The target is the positive regulator of CheA protein activity from Myxococcota.

Target sequence: MSVLHVLFRVGDAEYAIAADEVLQMESYDGATPVPNAAAHVAGIVQVRGRVVPVVDLRVRFNAPVRERTIDTRVVVAQRGERAVALLVDAAREVARLAPEQLKPPPPMVAAQSAGFVRAIAQVAGRMVMLIDLDRVVGEERLDGE

Starting minibinder: SREKEYKKAMKKGRELLEQLKELAGEDKGKDKDKNKKKKKLLLKKAEKVALNFPEDEFQEFLKELDEVANQ

Computed backbone of the complex, before any changes:
Amino acid sequence: MSVLHVLFRVGDAEYAIAADEVLQMESYDGATPVPNAAAHVAGIVQVRGRVVPVVDLRVRFNAPVRERTIDTRVVVAQRGERAVALLVDAAREVARLAPEQLKPPPPMVAAQSAGFVRAIAQVAGRMVMLIDLDRVVGEERLDGE
Amino acid sequence: SREKEYKKAMKKGRELLEQLKELAGEDKGKDKDKNKKKKKLLLKKAEKVALNFPEDEFQEFLKELDEVANQ
């Protein structure tokens, strides 16, 4: 069965996350900084009354950190009982991907992604990298302590 | 403003869902290939509109779309 994915852009590359891991998306207006947070944690934001940490995927993936635009969004993802906001350069597209469309990442992608990419797929002639949410968020404390 | 954007998206999504339900009812004994292509297009539009839904509504709407897609 094909599974719906939210597509998003970080730098010049396209990524995907399964829609069942996503609570919602929102435009990004900045985060409240948190002292001593990991470098990839931009701070916290409030989304419909919920306070969530922001993981800046440009920083996490070593991509260029560009100024916010009208396209800049957070993808609010559910990881277990916790939510995390993934800061991305754009998130305006969806795609249905069947299991057979998902291929293992090539060795170069696997090495460079540090395990952040669990699969790749072609979507309308474009290469899209499916993230591993747990690896992207990581084992580090998001509160910086 | 965000709440207004949520309501606008949900209204549009509901309209697309109704069109999909009507198309499923018309699919019997007609030009199945033409209707199948139209259904796929409408599904893609509805899924894209859902990206602007608030939490809880997002997942529920996707479940409704999956039900229609499997009809």

All structures and binding changes here are computed predictions, not measurements.

Here's what Leu41 to Ala and Asn52 to Asp do to this binder: they raise predicted affinity sharply, making this mutant the incumbent. In the binder's second helix, Asn52 only grazes target Arg73, whereas the negatively charged Asp forms a salt bridge with it. The backbone of binder Leu51 also gains a hydrogen bond to that arginine, and binder Lys48 pairs with target Glu93. Position 41 makes no lasting contact, so Asp52 is the likelier contributor, though the mutations are not tested apart.

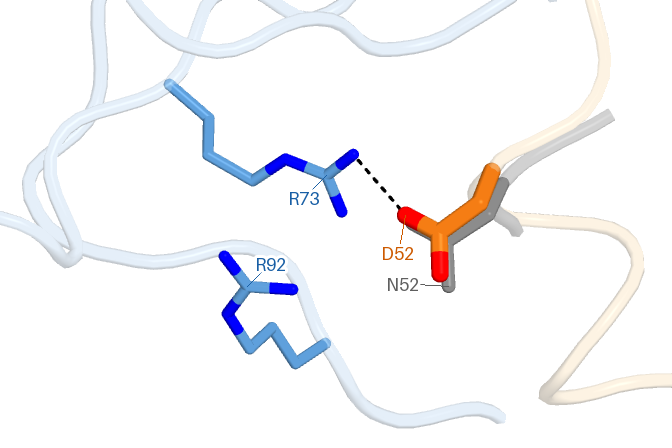
Asn52 to Asp beside target Arg73 and Arg92, with the old side chain gray, the new one orange and target residues blue. Throughout, dashed lines are the polar contacts of just the one model drawn; the text counts only contacts that most of the models share.

The predicted outcome of Glu26 to Lys and Lys40 to Glu is no real change in binding, and the incumbent stays. These binder positions, in a loop and the second helix respectively, have no steady hold on the target with either charge.

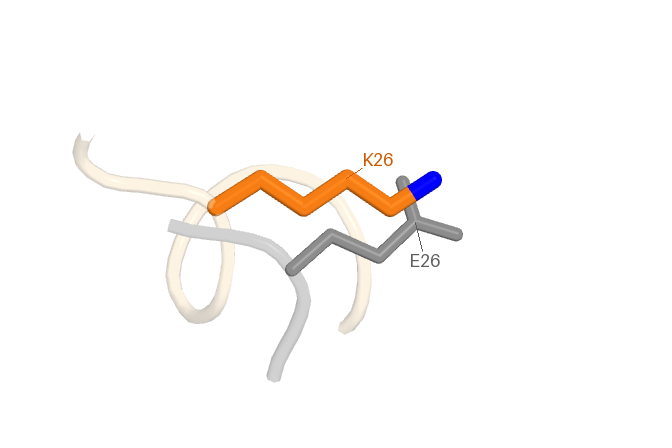
Binder Glu26 to Lys, with no target residue near enough to draw.

Changing Glu18 to Ala, Lys48 to Arg and Asp66 to Met in the binder is expected to lower affinity greatly. Positions 48 and 66 trade their salt bridges to target Glu93 and Arg96 for glancing contacts. Binder Leu51 and Asp52 also lose their links to target Arg73, although binder Glu47 now rests against target Val94. Position 18 stays out of the interface, so the lost polar contacts are the more plausible cause.

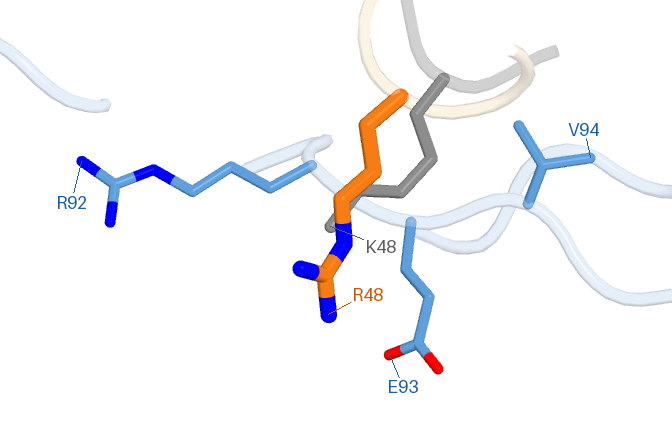
Lys48 to Arg near target Arg92, Glu93 and Val94.

Here's what Tyr6 to Phe, Leu51 to Asn and Asp52 to Phe do: predicted binding falls steeply. The mutant has no reliable placement on the target. In the incumbent, Leu51 nestles among target Val6, Met25 and Arg92 through Val94, a partly greasy patch that probably suits polar Asn poorly. The phenylalanines remove Asp52's charge and the hydroxyl of Tyr6, a residue that hydrogen-bonds to target Gln24 and Glu26.

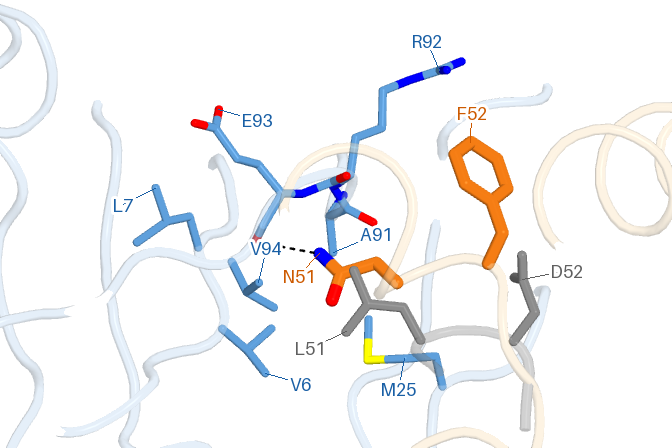
Leu51 to Asn and Asp52 to Phe, with target residues including Val6, Met25 and Val94.

The modelled outcome of Lys48 to Arg and Asp66 to Met is a large loss of binding. Binder Arg48 hydrogen-bonds to the backbone of target Arg92 and binder Met66 brushes target Arg96, but their predecessors' salt bridges are gone. This pair evidently does not need the earlier Glu18 mutation to do harm, though the blame cannot be divided between them.

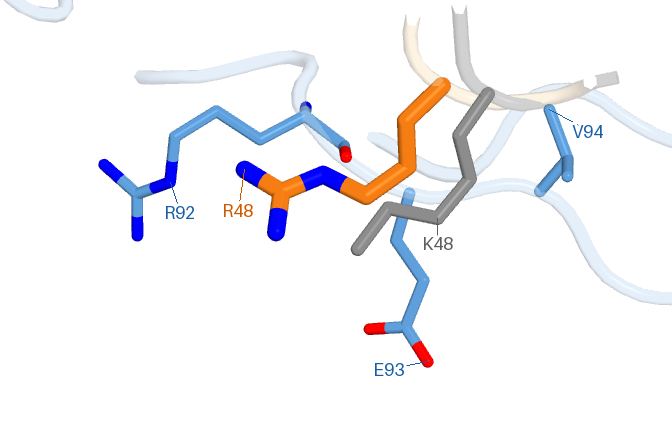
Lys48 to Arg alongside target Arg92, Glu93 and Val94.

Mutating Glu5 to Arg and Phe61 to Tyr in the binder is expected to weaken affinity substantially. Arg5, in the first helix, gains a salt bridge to target Glu26, while position 61 stays disengaged. Elsewhere, the second helix loses its polar links to target Arg73 and Glu93. That may outweigh the new pairing, but the contacts do not show why those links break.

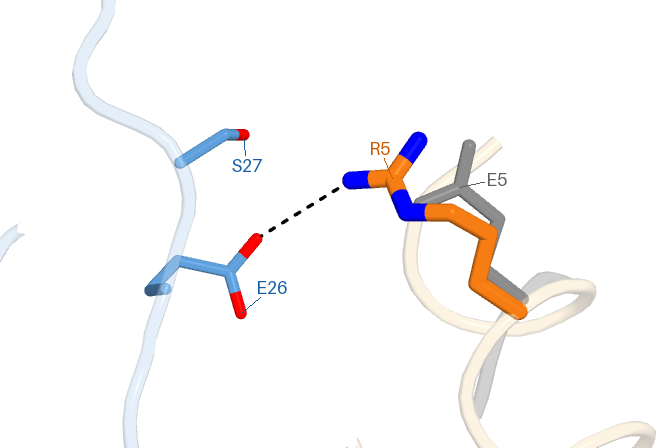
Glu5 to Arg next to target Glu26 and Ser27.

Here's what Leu51 to Ile and Glu55 to Arg do to the binder: they cut predicted affinity severely. No trustworthy complex emerges. Glu55, in the loop before the third helix, normally pairs with target Arg50, which an arginine would be likely to repel. Ile keeps position 51 hydrophobic, but branches closer to the backbone and may fit less well.

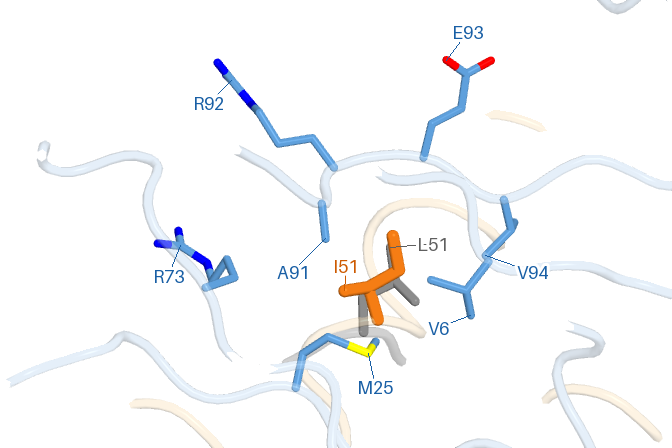
Leu51 to Ile among target residues including Val6, Met25, Arg73 and Val94.

The computed outcome of Glu47 to Tyr, Leu51 to Arg and Glu55 to Ala is a major loss of binding. With the docking uncertain, only the old contacts offer clues. The binder gives up the acids that pair with target Arg96 and Arg50, and puts a charge where leucine met nonpolar side chains.

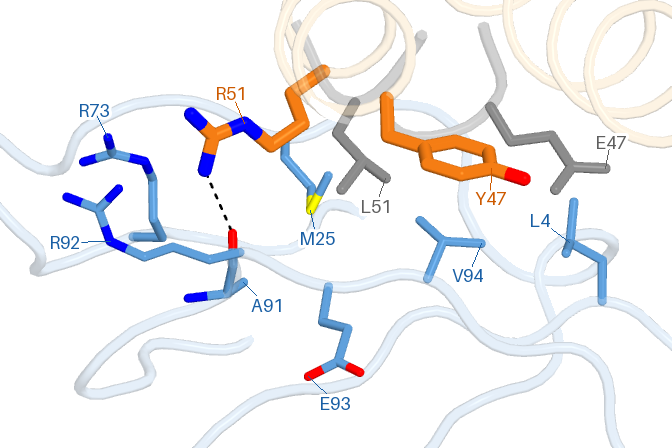
Leu51 to Arg and Glu47 to Tyr near target Leu4, Met25, Arg73 and Val94.

Swapping Glu3 to Gln and Tyr6 to His in the binder's first helix is expected to lower affinity a great deal. Neutral Gln3 drops the salt bridge to target Arg48. The smaller His6 merely skims target Glu26, losing tyrosine's hydrogen bonds and its contact with target Arg48. Polar links to target Arg73 and Glu93 vanish too, suggesting that this helix helps seat the whole binder.

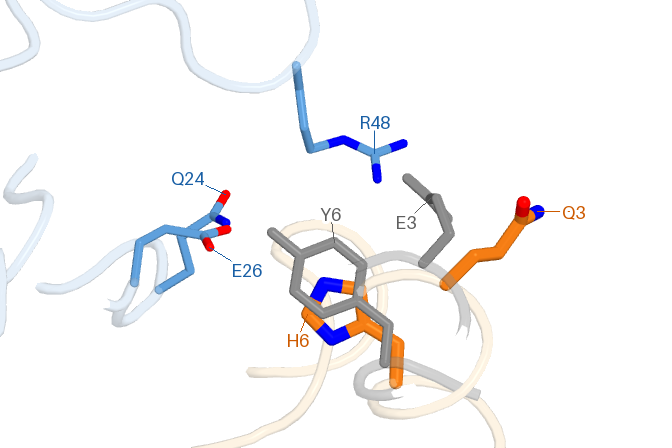
Tyr6 to His and Glu3 to Gln with target Gln24, Glu26 and Arg48.

Here's what Leu23 to Val, Asn35 to Asp and Asp52 to Pro do: they leave predicted binding far weaker. The binder cannot be placed with confidence. Its positions 23 and 35 have no stable target contact in the incumbent, so suspicion falls on proline, which cannot form the salt bridge to target Arg73 and may distort the helix.

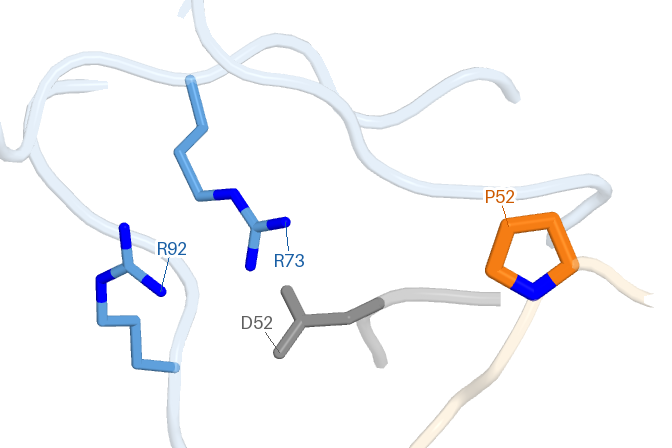
Asp52 to Pro, overlaid on the incumbent's pose, near target Arg73 and Arg92.

The predicted outcome of Lys44 to Trp, Glu47 to Trp and Asp66 to Gln is a steep drop in binding. The mutant docks differently, with both tryptophans lying against target Met25, Val94 and their neighbors, and binder Gln66 hydrogen-bonding to target Ser2 and the Val3 backbone. The added contact apparently cannot make up for the altered pose and the lost salt bridges to target Arg96.

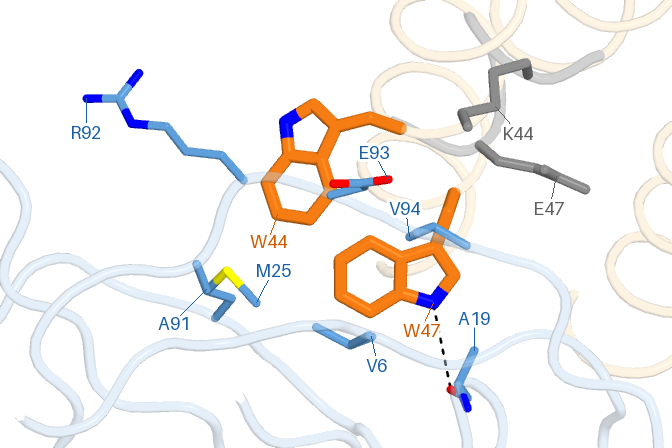
Glu47 to Trp and Lys44 to Trp with target residues including Val6, Ala19, Met25 and Val94.

Changing Asp52 to Gln and Pro54 to Gln in the binder is expected to reduce affinity sharply. The bound arrangement is unresolved. Gln52 lacks the charge that complements target Arg73, and Gln54 replaces a rigid loop residue that leans on target Arg48. Either could matter.

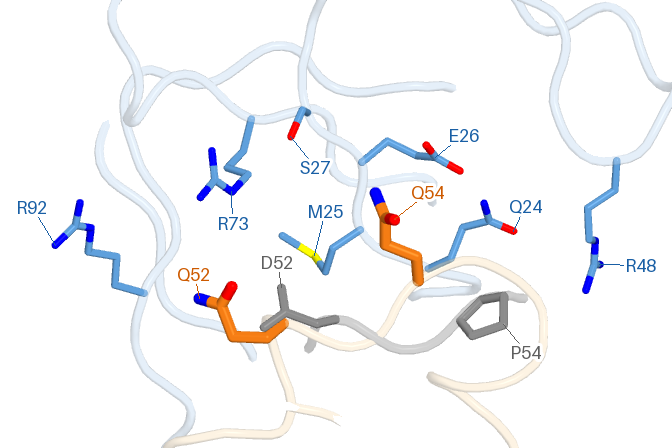
Pro54 to Gln and Asp52 to Gln near target Gln24, Arg48 and Arg73.

Here's what Asp56 to Gly and Asp66 to Met do: they raise predicted affinity, and this mutant becomes the incumbent. Met66, in the third helix, exchanges a salt bridge for close packing against target Leu4 and Arg96, while Gly56 lightly touches target Leu23. Binder Phe58 now reaches target Val6 and Ala19, and binder Glu47 shifts from target Leu4 to Val94. Salt bridges from binder Arg2 and Lys48 to target Asp29 and Glu93 are lost. Since Met66 also appears in much poorer mutants, context seems to matter: perhaps a flexible glycine in the loop lets the helix settle closer.

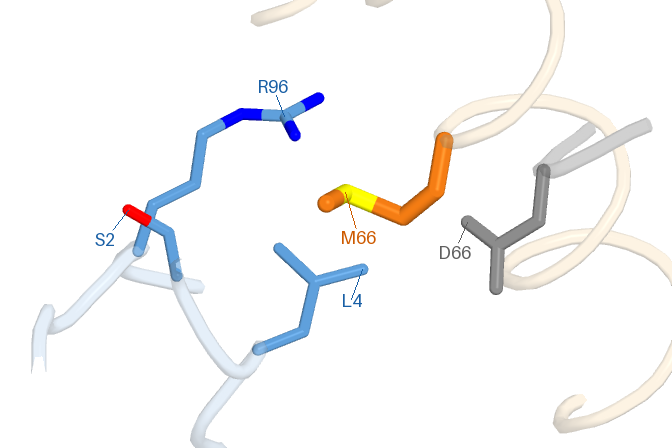
Asp66 to Met beside target Ser2, Leu4 and Arg96.

The modelled outcome of Lys8 to Ala and Lys48 to Arg is essentially unchanged binding, so neither is kept. Binder position 8 is out of contact, while Arg48 lies against target Arg92 and hydrogen-bonds to its backbone. In this incumbent Lys48 has no salt bridge left to lose, which may explain why arginine is now tolerated.

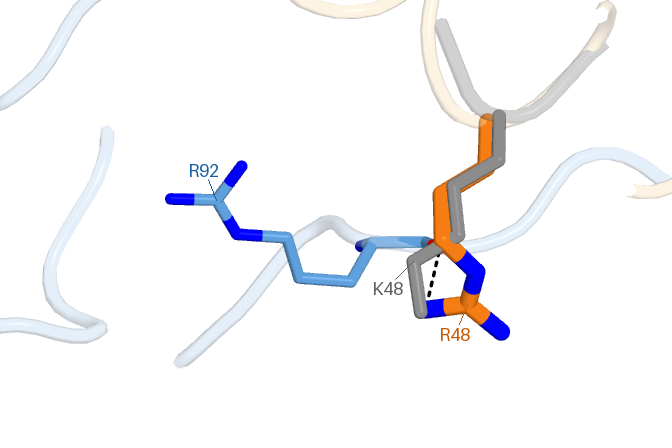
Lys48 to Arg next to target Arg92.

Mutating Glu3 to Leu, Glu47 to Lys and Leu62 to Phe in the binder is expected to lower affinity drastically. No dependable pose results. The acids facing target Arg48 and Arg96 are gone, the latter replaced by a potentially repulsive lysine, and the bulkier Phe62 may crowd target Leu4.

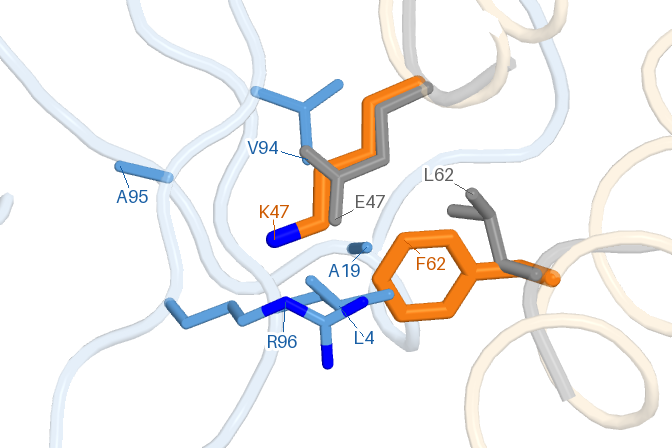
Glu47 to Lys and Leu62 to Phe, overlaid on the incumbent's pose, near target Leu4, Val94 and Arg96.

Here's what Leu20 to Ala, Asn35 to Tyr and Lys40 to Glu do: they improve predicted binding, and all pass into the new incumbent. Binder Glu40 forms a salt bridge with target Arg96, while positions 20 and 35 remain out of contact. The bridge is a tempting explanation, but Glu40 made none in the earlier mutant where binding was predicted unchanged. Its value may depend on its companions, or on Met66 having replaced a competing acid.

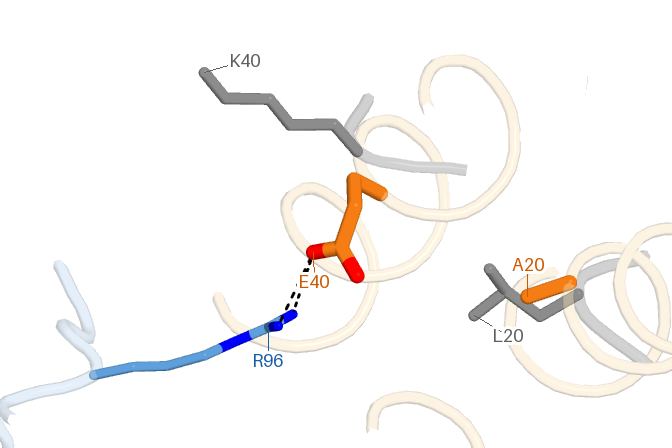
Lys40 to Glu and Leu20 to Ala with target Arg96.

The computed outcome of Asp52 to Glu, Phe53 to Leu and Asn70 to Leu is a heavy loss of binding. The complex is too uncertain to interpret. Glu52 keeps the charge but may be too long to meet target Arg73 well. In the incumbent, Phe53 and Asn70 only graze target Gln24 and Met1, so the contacts leave the cause open.

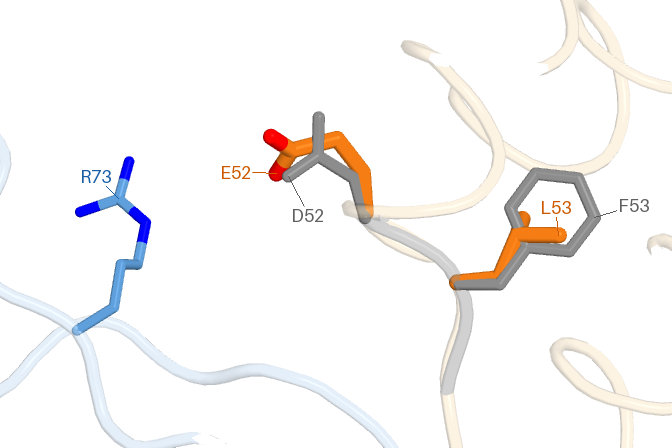
Asp52 to Glu and Phe53 to Leu near target Arg73.

The best design overall carries Leu20 to Ala, Asn35 to Tyr, Lys40 to Glu, Leu41 to Ala, Asn52 to Asp, Asp56 to Gly and Asp66 to Met. It has a confidently modelled interface and is predicted to bind far better than the start.

Final sequence: SREKEYKKAMKKGRELLEQAKELAGEDKGKDKDKYKKKKEALLKKAEKVALDFPEGEFQEFLKELMEVANQ

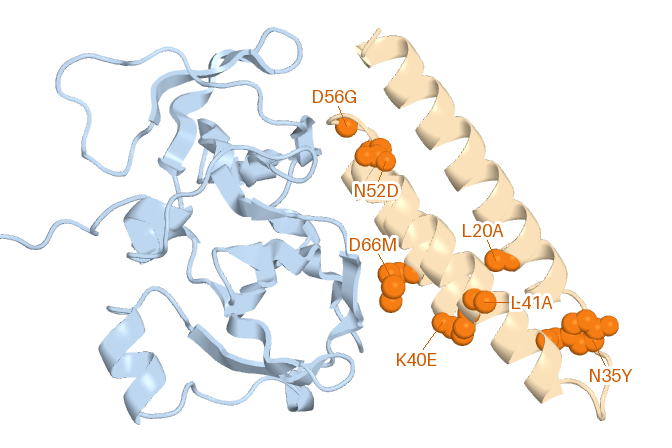
The final complex, with the target pale blue, the binder pale orange and side chains that differ from the start as orange spheres.

The predictions favor a binder that meets this target's arginines with acids: Glu3 for target Arg48, Asp52 for Arg73, Glu55 for Arg50, and Glu47 and Glu40 for Arg96. They also favor nonpolar side chains, with binder Leu51 and Phe58 covering target Val6 and Met25, and binder Leu62 and Met66 covering target Leu4. Methionine features in a gain only alongside Gly56. Binder Tyr6 supplies a hydrogen-bonding aromatic, Pro54 a rigid contact with target Arg48, and Gln59 an amide for the target's backbone.

The changes to avoid, with the caution that all were tried in combination, are replacing Leu51 or Asp52 even with close relatives, stripping Tyr6 of its hydroxyl, neutralizing or reversing the acids at positions 3, 47 and 55, and loading the second helix with tryptophans.